# Tuning an antibody Fv against MJ0614

The target is the uncharacterized protein MJ0614 from Methanocaldococcus jannaschii.

Target sequence: MVMFMVFRILGRMTKIEKEIKEEEAKYDLIIKNEAKIEPIVAEEDMEFKQGDIKPIRIKKIKIPPMSVLLICPYGRHRVGHVVAVGEEVPMPIDVEREVDMAMFACGFEGEVKKGDLIGMLLILAAEKRE

Starting Fv, numbered sequentially along each chain: VH: QVQLQESGPGLVKPSETLSLTCTVSGFSISKYHSHWVRQAPGKGLEWLGVIYSFGGTKYNTPFTSRLTISVDTSKNQFSLKLSSVTAADTAVYYCARLKSLSLDHWGQGTLVTVSS VL: EIVLTQSPDFQSVTPKEKVTITCRASQSILNSLHWYQQKPDQSPKLLIKHAKKLHSGIPSRFSGSGSGTDFTLTINSLEAEDAATYYCQQGYFLPLTFGQGTKLEIK

A model of the two together, with the target as the first chain:
Amino acid sequence: MVMFMVFRILGRMTKIEKEIKEEEAKYDLIIKNEAKIEPIVAEEDMEFKQGDIKPIRIKKIKIPPMSVLLICPYGRHRVGHVVAVGEEVPMPIDVEREVDMAMFACGFEGEVKKGDLIGMLLILAAEKRE
Amino acid sequence: QVQLQESGPGLVKPSETLSLTCTVSGFSISKYHSHWVRQAPGKGLEWLGVIYSFGGTKYNTPFTSRLTISVDTSKNQFSLKLSSVTAADTAVYYCARLKSLSLDHWGQGTLVTVSS
Amino acid sequence: EIVLTQSPDFQSVTPKEKVTITCRASQSILNSLHWYQQKPDQSPKLLIKHAKKLHSGIPSRFSGSGSGTDFTLTINSLEAEDAATYYCQQGYFLPLTFGQGTKLEIK
């Protein structure tokens, strides 16, 4: 039986490749002066009813090691906004990652089409404070 | 005193499997990502793959079907197996540690010749 | 795959002079570029990390500059022991890639 009460957008797999303990998850970061903005592009057609908040596949975005991700606040789609991005296998910050899913919050009934620009991802370079 | 040392046969016949082991000291292999890089005689450096501290692997595209990198944390060792070798696989093979996103320590290298 | 192109391939230089080696990336890699020195029959040795940071134990005559796509390794007063092949390497995306190398010889 696959019954779980957790909604996941960042890590869709039911088993974690590595279990991360609380102590391993704590570290300070230095945010560098360099960043990239990447478009978040729908990879499938999807219909939305007003108020829907649900995942949609996106064109994969590769994430360099030691990067912090933020959703750019600019809304770029008439139907709604991306509120989060996700990846199939959750990975530590110090390796290359890849996001392939976005949680999309709908403000108007309508359709997102494959190829639509639905948001922007800020990719901030960072390093661990010693 | 961080050290990495490659070991394995220096001569491998075509179509067989090249097998190397990197023995590390001065750090725990479970705390760092571990890489294999090779250099054909008179040529530049070619990245082969990585085994992450958590056990995941990534391989350079030409090698995805032939390359296996593994780790033995109890011996503080990681290994490379390259199957179906040809003369093009003749090279000096290096193991290296990734720290702060750079390869800060390398083994001395071992020449592997693929010849009948 | 991110291609790194070094220039020049070869340079013969007089001791005490300034040497400049360039590395150009096929796309922006921010500051994720590292420089290595390889003397004959030796393994590579890390010189510069993150474009500009001198690795521990490396003499201060070595320096790095650049960001994005264009990077430079500088040796401000060349010494005889600096005769070697120099490689740039990007760590931005896998596969990790190296420049083709710059061989530096002493006149």

Every structure and outcome here comes from computation rather than measurement.

## Round 1

We put glutamate in place of VH Gly56 and lysine in place of VL Asn31. Predicted binding is about the same, so the starting design remains the baseline.

Gly56 only grazes target Glu17, whereas glutamate forms salt bridges with target Arg12 and Lys15. The lysine rests against target Lys32 without asparagine's hydrogen bond, and VL Lys53 loses its salt bridge to target Glu127. The gains and losses may cancel.

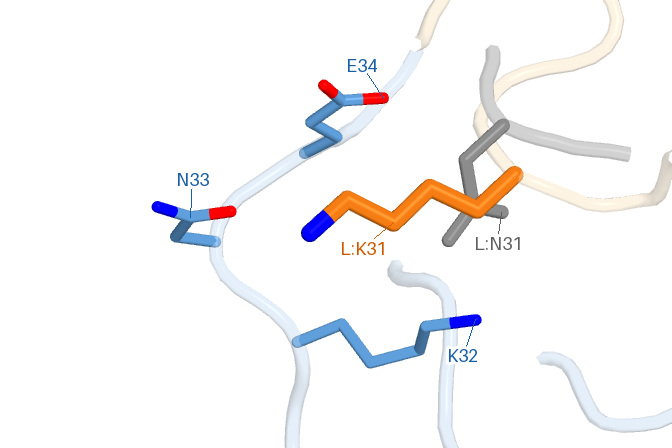
Lysine in place of VL Asn31 near target Lys32 and Glu34, with the old side chain gray, the new one orange and target residues blue. Here and below, any dashes link polar atoms that lie close in one sampled model; the text goes by what most predictions agree on, which may be fewer bonds.

## Round 2

With threonine in place of both VH Ser30 and VL Leu94, predicted affinity hardly moves, and the baseline stays.

Neither side chain at VH position 30 engages the target steadily. VL Thr94 keeps leucine's backbone hydrogen bond to target Glu96 and adds one through its hydroxyl. That bond may simply repay the cost of taking polar groups out of water.

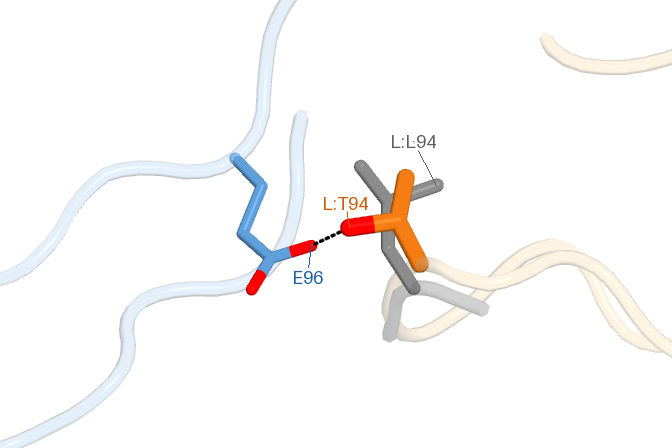
Threonine in place of VL Leu94, beside target Glu96.

## Round 3

Next come glycine in place of VH Leu101 and phenylalanine in place of VL Tyr92. Predicted binding is probably weaker, and neither is kept.

Glycine has no side chain to cover target Pro65 and Met66 as leucine does. Phenylalanine still lies against target Lys36 and Pro64, but lacks the hydroxyl that bonds to that lysine. Either loss could matter.

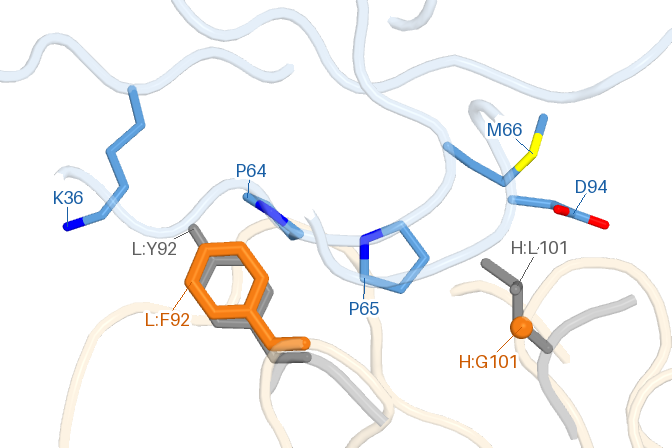
Phenylalanine in place of VL Tyr92 and glycine in place of VH Leu101, with target Lys36, Pro64, Pro65 and Met66.

## Round 4

Tyrosine goes in place of both VH Phe54 and VL Phe93. The variant is predicted to bind far worse and is dropped.

In the baseline, Phe54 contacts target Lys18, Met91 and Pro92, while Phe93 lies along target Lys62, Ile63, Pro64 and Glu96. Added hydroxyls might be hard to accommodate there, but the variant cannot be placed reliably on the target, so there are no new contacts to explain the result.

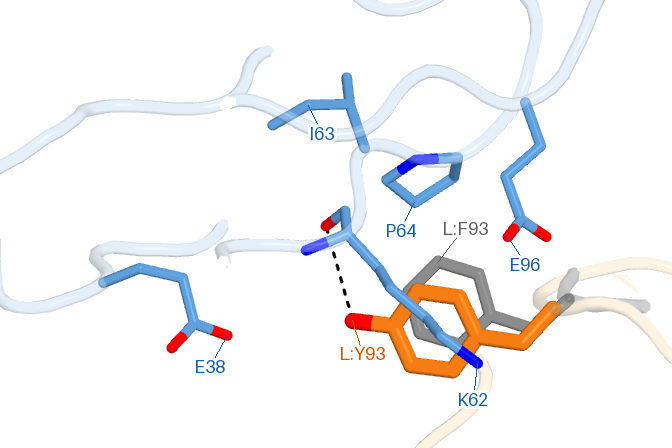
Tyrosine in place of VL Phe93, with target Lys62, Ile63, Pro64 and Glu96.

## Round 5

We try serine in place of VL Asn31 and leucine in place of VL Phe93. Predicted affinity rises, and this becomes the baseline.

Where asparagine bonds to target Lys32, serine hydrogen-bonds to target Glu34 through both backbone and side chain. Nearby, VL Ser28 and Leu30 pick up target Lys36, suggesting that CDR-L1 settles more snugly. Leu93 keeps the ring's contacts except target Ile63. This round alone cannot divide the credit.

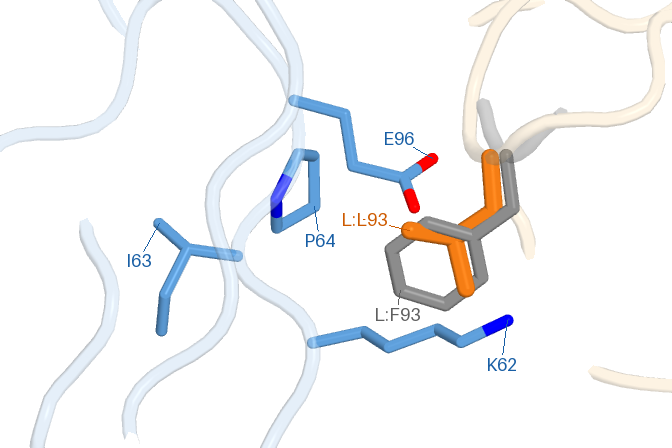
Leucine in place of VL Phe93, with target Lys62, Ile63, Pro64 and Glu96.

## Round 6

Arginine in place of VH Leu98, together with lysine in place of VL Ser31, is expected to hurt. The baseline stands.

Leu98 has no steady contact, while arginine reaches the backbone of target Asp94 and forms a salt bridge with target Glu96. Lysine trades serine's hydrogen bonds to target Glu34 for a salt bridge. Meanwhile, VL Leu93 loses its contact with target Glu96 and VL Leu94 its backbone bond there. The new charge pairs apparently do not cover these losses.

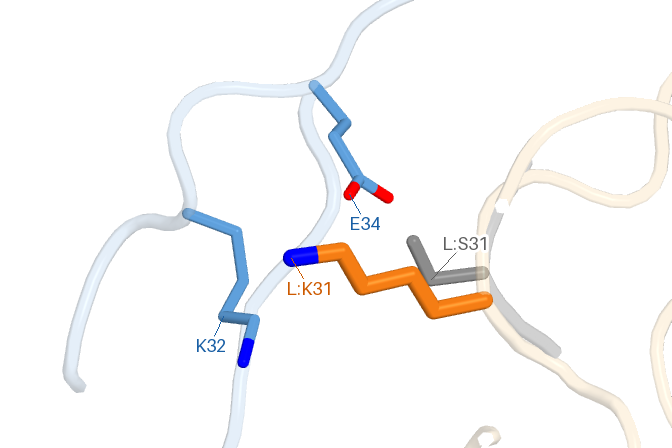
Lysine in place of VL Ser31, near target Lys32 and Glu34.

## Round 7

Here we have leucine in place of VH Ser34 and threonine in place of VL Leu94. Predicted binding is essentially unchanged, and neither carries forward.

VH position 34 has no steady target contact either way. Threonine swaps leucine's packing against target Glu96 for a side-chain hydrogen bond while keeping the backbone one, which looks like an even trade.

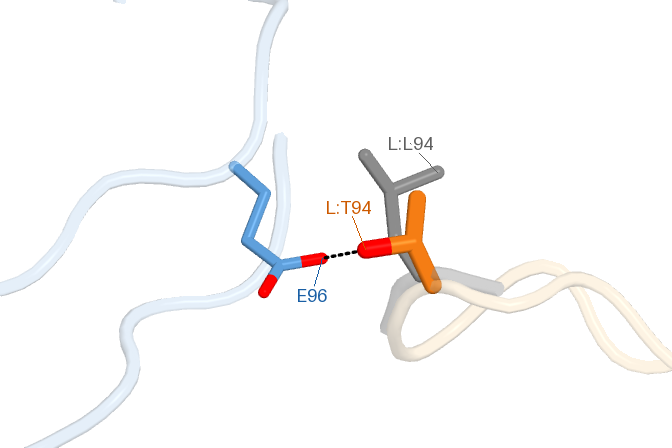
Threonine in place of VL Leu94, next to target Glu96.

## Round 8

The replacements are glutamate in place of VH Gly56 and arginine in place of VL Ser31. This pair underperforms in silico and is set aside.

Glutamate pairs with target Lys18, and arginine bonds to target Asn33 and pairs with target Glu34. However, VL Leu30 and Tyr92 both let go of target Lys36. A long side chain at VL position 31 may disturb the close fit that serine allows, even when its charge suits the neighborhood.

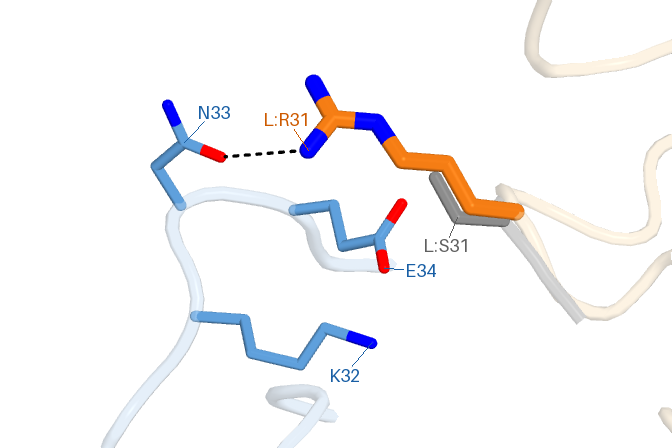
Arginine in place of VL Ser31, with target Lys32, Asn33 and Glu34.

## Round 9

Valine in place of VH Ile29 and phenylalanine in place of VL Leu93 leave predicted affinity about level, so the baseline holds.

Neither residue at VH position 29 makes a lasting target contact. Phenylalanine regains target Ile63, while VL Leu94 stops packing against target Glu96. Since restoring the ring changes so little, VL Ser31 is the likelier source of the gain in round 5.

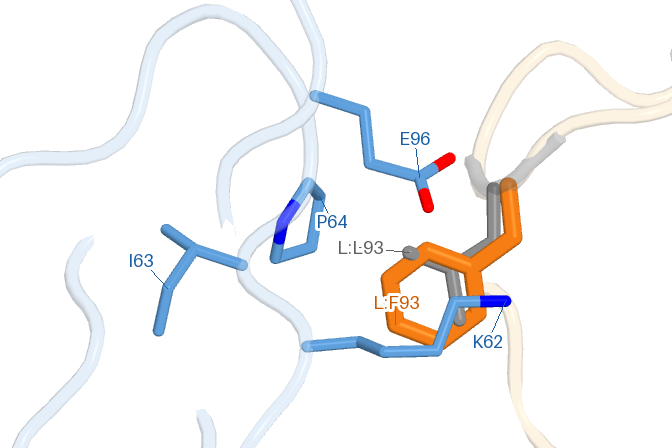
Phenylalanine in place of VL Leu93, with target Lys62, Ile63, Pro64 and Glu96.

## Round 10

We put histidine in place of VH Phe54 and glutamine in place of VL Ser28. Predicted affinity falls sharply, and both are discarded.

Histidine keeps target Pro92 but loses target Lys18 and Met91, plausibly because a smaller, more polar ring suits this greasy patch poorly. Glutamine touches target Lys36 without serine's backbone hydrogen bond. Together with round 4, this suggests that VH Phe54 is sensitive, although neither round isolates it.

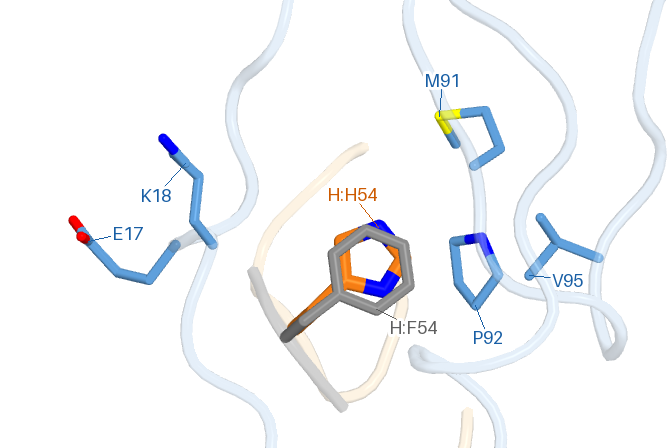
Histidine in place of VH Phe54, with target Lys18, Met91 and Pro92.

## Round 11

With serine in place of both VL Gly91 and VL Leu94, predicted binding is weaker. We stay with the baseline.

Position 91 only brushes target Pro65 before and after. Ser94 hydrogen-bonds to target Glu96 but gives up leucine's packing. Threonine does the same without penalty in round 7, so the contacts do not explain the drop. Threonine's methyl group or glycine's backbone freedom may matter.

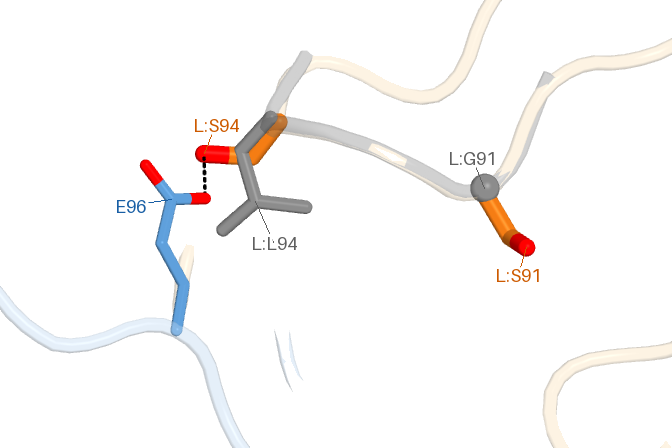
Serine in place of both VL Leu94 and VL Gly91, with target Glu96.

## Round 12

Now it is lysine in place of VL Ser31 and glutamine in place of VL Tyr92. The design is predicted to bind far worse and is not kept.

Lysine retains the backbone bond to target Glu34 but loses the one from serine's hydroxyl. Glutamine still meets target Pro64, yet gives up tyrosine's hydrogen bond and packing with target Lys36. VH His33 also loses its bond to target Asp94. Loosening neighboring holds on one target strand may explain the size of the loss.

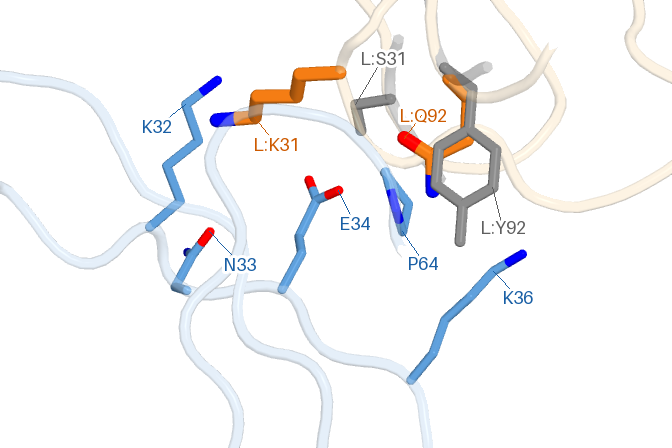
Glutamine in place of VL Tyr92 and lysine in place of VL Ser31, with target Glu34, Lys36 and Pro64.

## Round 13

Serine in place of VL Gly91 and asparagine in place of VL Leu94 are expected to hurt slightly, leaving the baseline as it is.

Ser91, like glycine, scarcely reaches target Pro65. Asparagine keeps only the backbone bond to target Glu96, and VL Leu93 slips off target Lys62. Thinner packing could be responsible, as could the Ser91 shared with round 11.

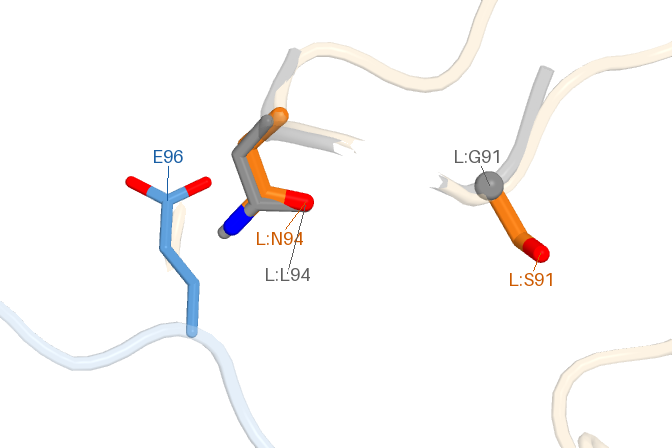
Asparagine in place of VL Leu94 and serine in place of VL Gly91, with target Glu96.

## Round 14

We try arginine in place of VH Leu98 and tryptophan in place of VL Leu30. The pair outperforms the baseline in silico, and both carry forward.

Leu30 covers target Glu34, Ala35 and Lys36. The broad indole keeps these and extends to target Pro64, Ile123 and Ala125, a nonpolar surface suited to a large ring. Arginine again reaches target Asp94 and Glu96, and VH Tyr52 gains target Met91 and Glu96. Arginine also appears in the unfavorable round 6, so its own contribution is uncertain.

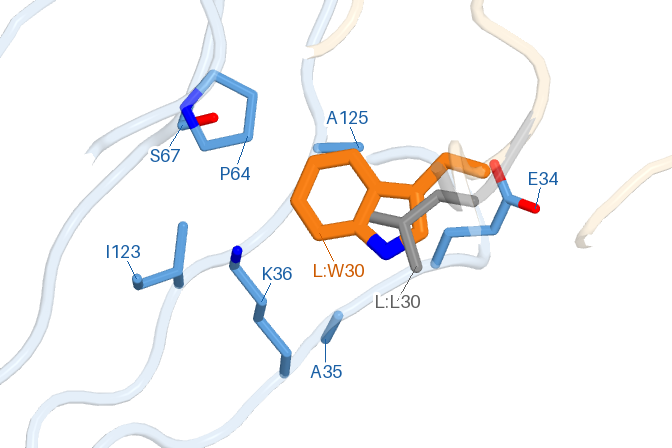
Tryptophan in place of VL Leu30, with target Glu34, Lys36, Pro64, Ile123 and Ala125.

## Round 15

Next are leucine in place of VH Tyr52 and isoleucine in place of VL Trp30. Predicted binding is much weaker, so the baseline keeps both aromatics.

Leucine holds target Val95 but loses target Met91 and the hydrogen bond to target Glu96, and VH Arg98 loses its salt bridge. Isoleucine touches only target Glu34 out of tryptophan's whole patch. These smaller side chains seem unable to span the same surfaces.

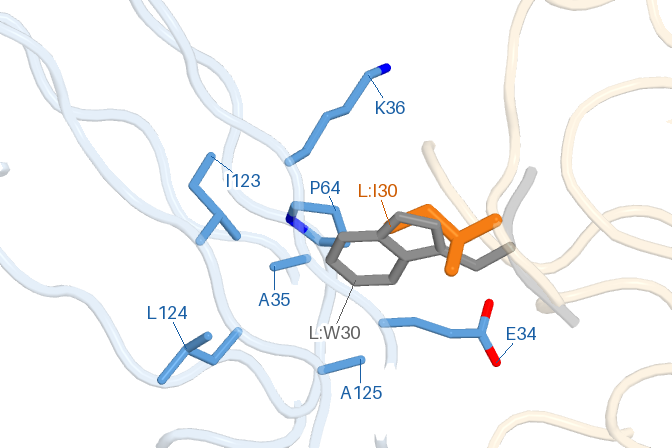
Isoleucine in place of VL Trp30, with target Glu34, Pro64, Ile123 and Ala125.

## Round 16

With glutamine in place of VH Leu101 and phenylalanine in place of VL Leu93, predicted affinity rises slightly. This is the new baseline.

Glutamine lies against target Pro65 and Met66 as leucine does, presumably using its methylene groups. Phenylalanine likewise keeps target Lys62 and Pro64. The contact partners are unchanged and do not explain the small gain.

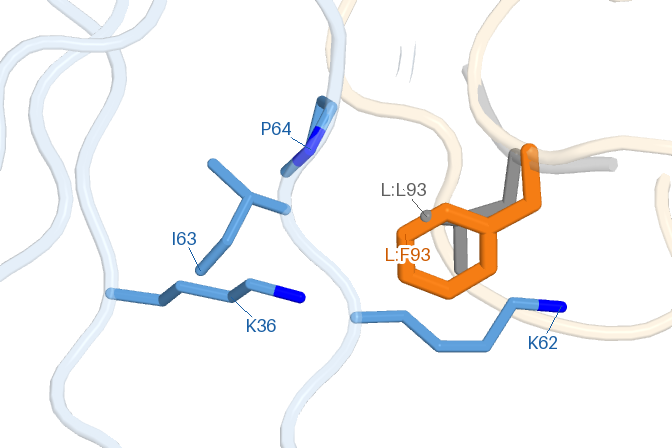
Phenylalanine in place of VL Leu93, with target Lys62, Ile63 and Pro64.

## Round 17

We put leucine in place of VL Trp30 and methionine in place of VL Gly91. The variant is predicted to bind worse, and neither is adopted.

Leucine retains only target Glu34 and Lys36, leaving the nonpolar patch around target Ile123. Methionine merely skims target Pro65 and Glu96, adding little over glycine, and VL Leu94 loses a backbone bond to target Lys62. Losing the indole is a plausible cause, though methionine may contribute.

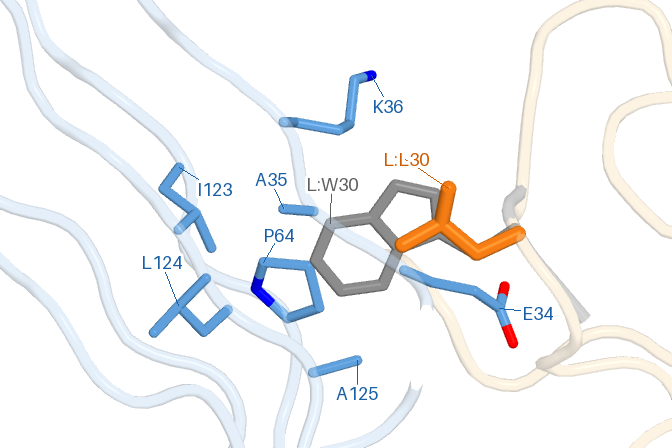
Leucine in place of VL Trp30, with target Glu34, Lys36, Pro64, Ile123 and Ala125.

## The final design and what the predictions favor

The best design comes from round 16 and is predicted to bind far better than the start, with a confidently modelled interface. It carries VH Arg98, VH Gln101, VL Trp30 and VL Ser31, while VL position 93 is back to phenylalanine.

Final Fv: VH: QVQLQESGPGLVKPSETLSLTCTVSGFSISKYHSHWVRQAPGKGLEWLGVIYSFGGTKYNTPFTSRLTISVDTSKNQFSLKLSSVTAADTAVYYCARRKSQSLDHWGQGTLVTVSS VL: EIVLTQSPDFQSVTPKEKVTITCRASQSIWSSLHWYQQKPDQSPKLLIKHAKKLHSGIPSRFSGSGSGTDFTLTINSLEAEDAATYYCQQGYFLPLTFGQGTKLEIK

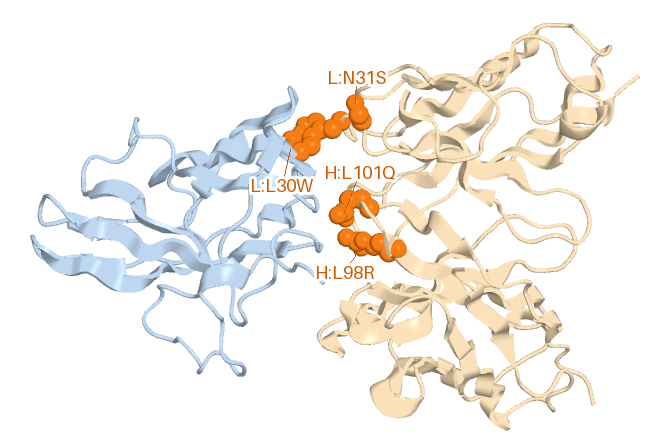
The final complex, with the target pale blue, the binder pale orange and side chains that differ from the start as orange spheres.

Because the replacements come in pairs, preferences at single positions are inferences. On VL, the predictions favor a large aromatic at position 30, spanning from target Glu34 to the patch around target Pro64, Ile123 and Ala125. Beside it they favor a small hydrogen-bonding serine at 31 for target Glu34, and tyrosine at 92 for target Lys36. VL position 93 accepts phenylalanine or leucine, and 94 accepts leucine or threonine.

On VH, they favor Tyr52 and Phe54 over the hydrophobic surface of target Met91, Pro92 and Val95. VH His33 and Arg98 supply polar partners for the acidic patch of target Asp94 and Glu96. VH position 101 appears to need enough side chain to cover target Pro65 and Met66, which glutamine and leucine both provide.

The predictions disfavor designs that replace VL Ser31 with a long basic residue, enlarge VL Gly91, alter VH Phe54, or remove the rings of VH Tyr52, VL Trp30 or VL Tyr92. On this target, they favor broad aromatic packing and close hydrogen bonds over extra salt bridges that come at the expense of that fit.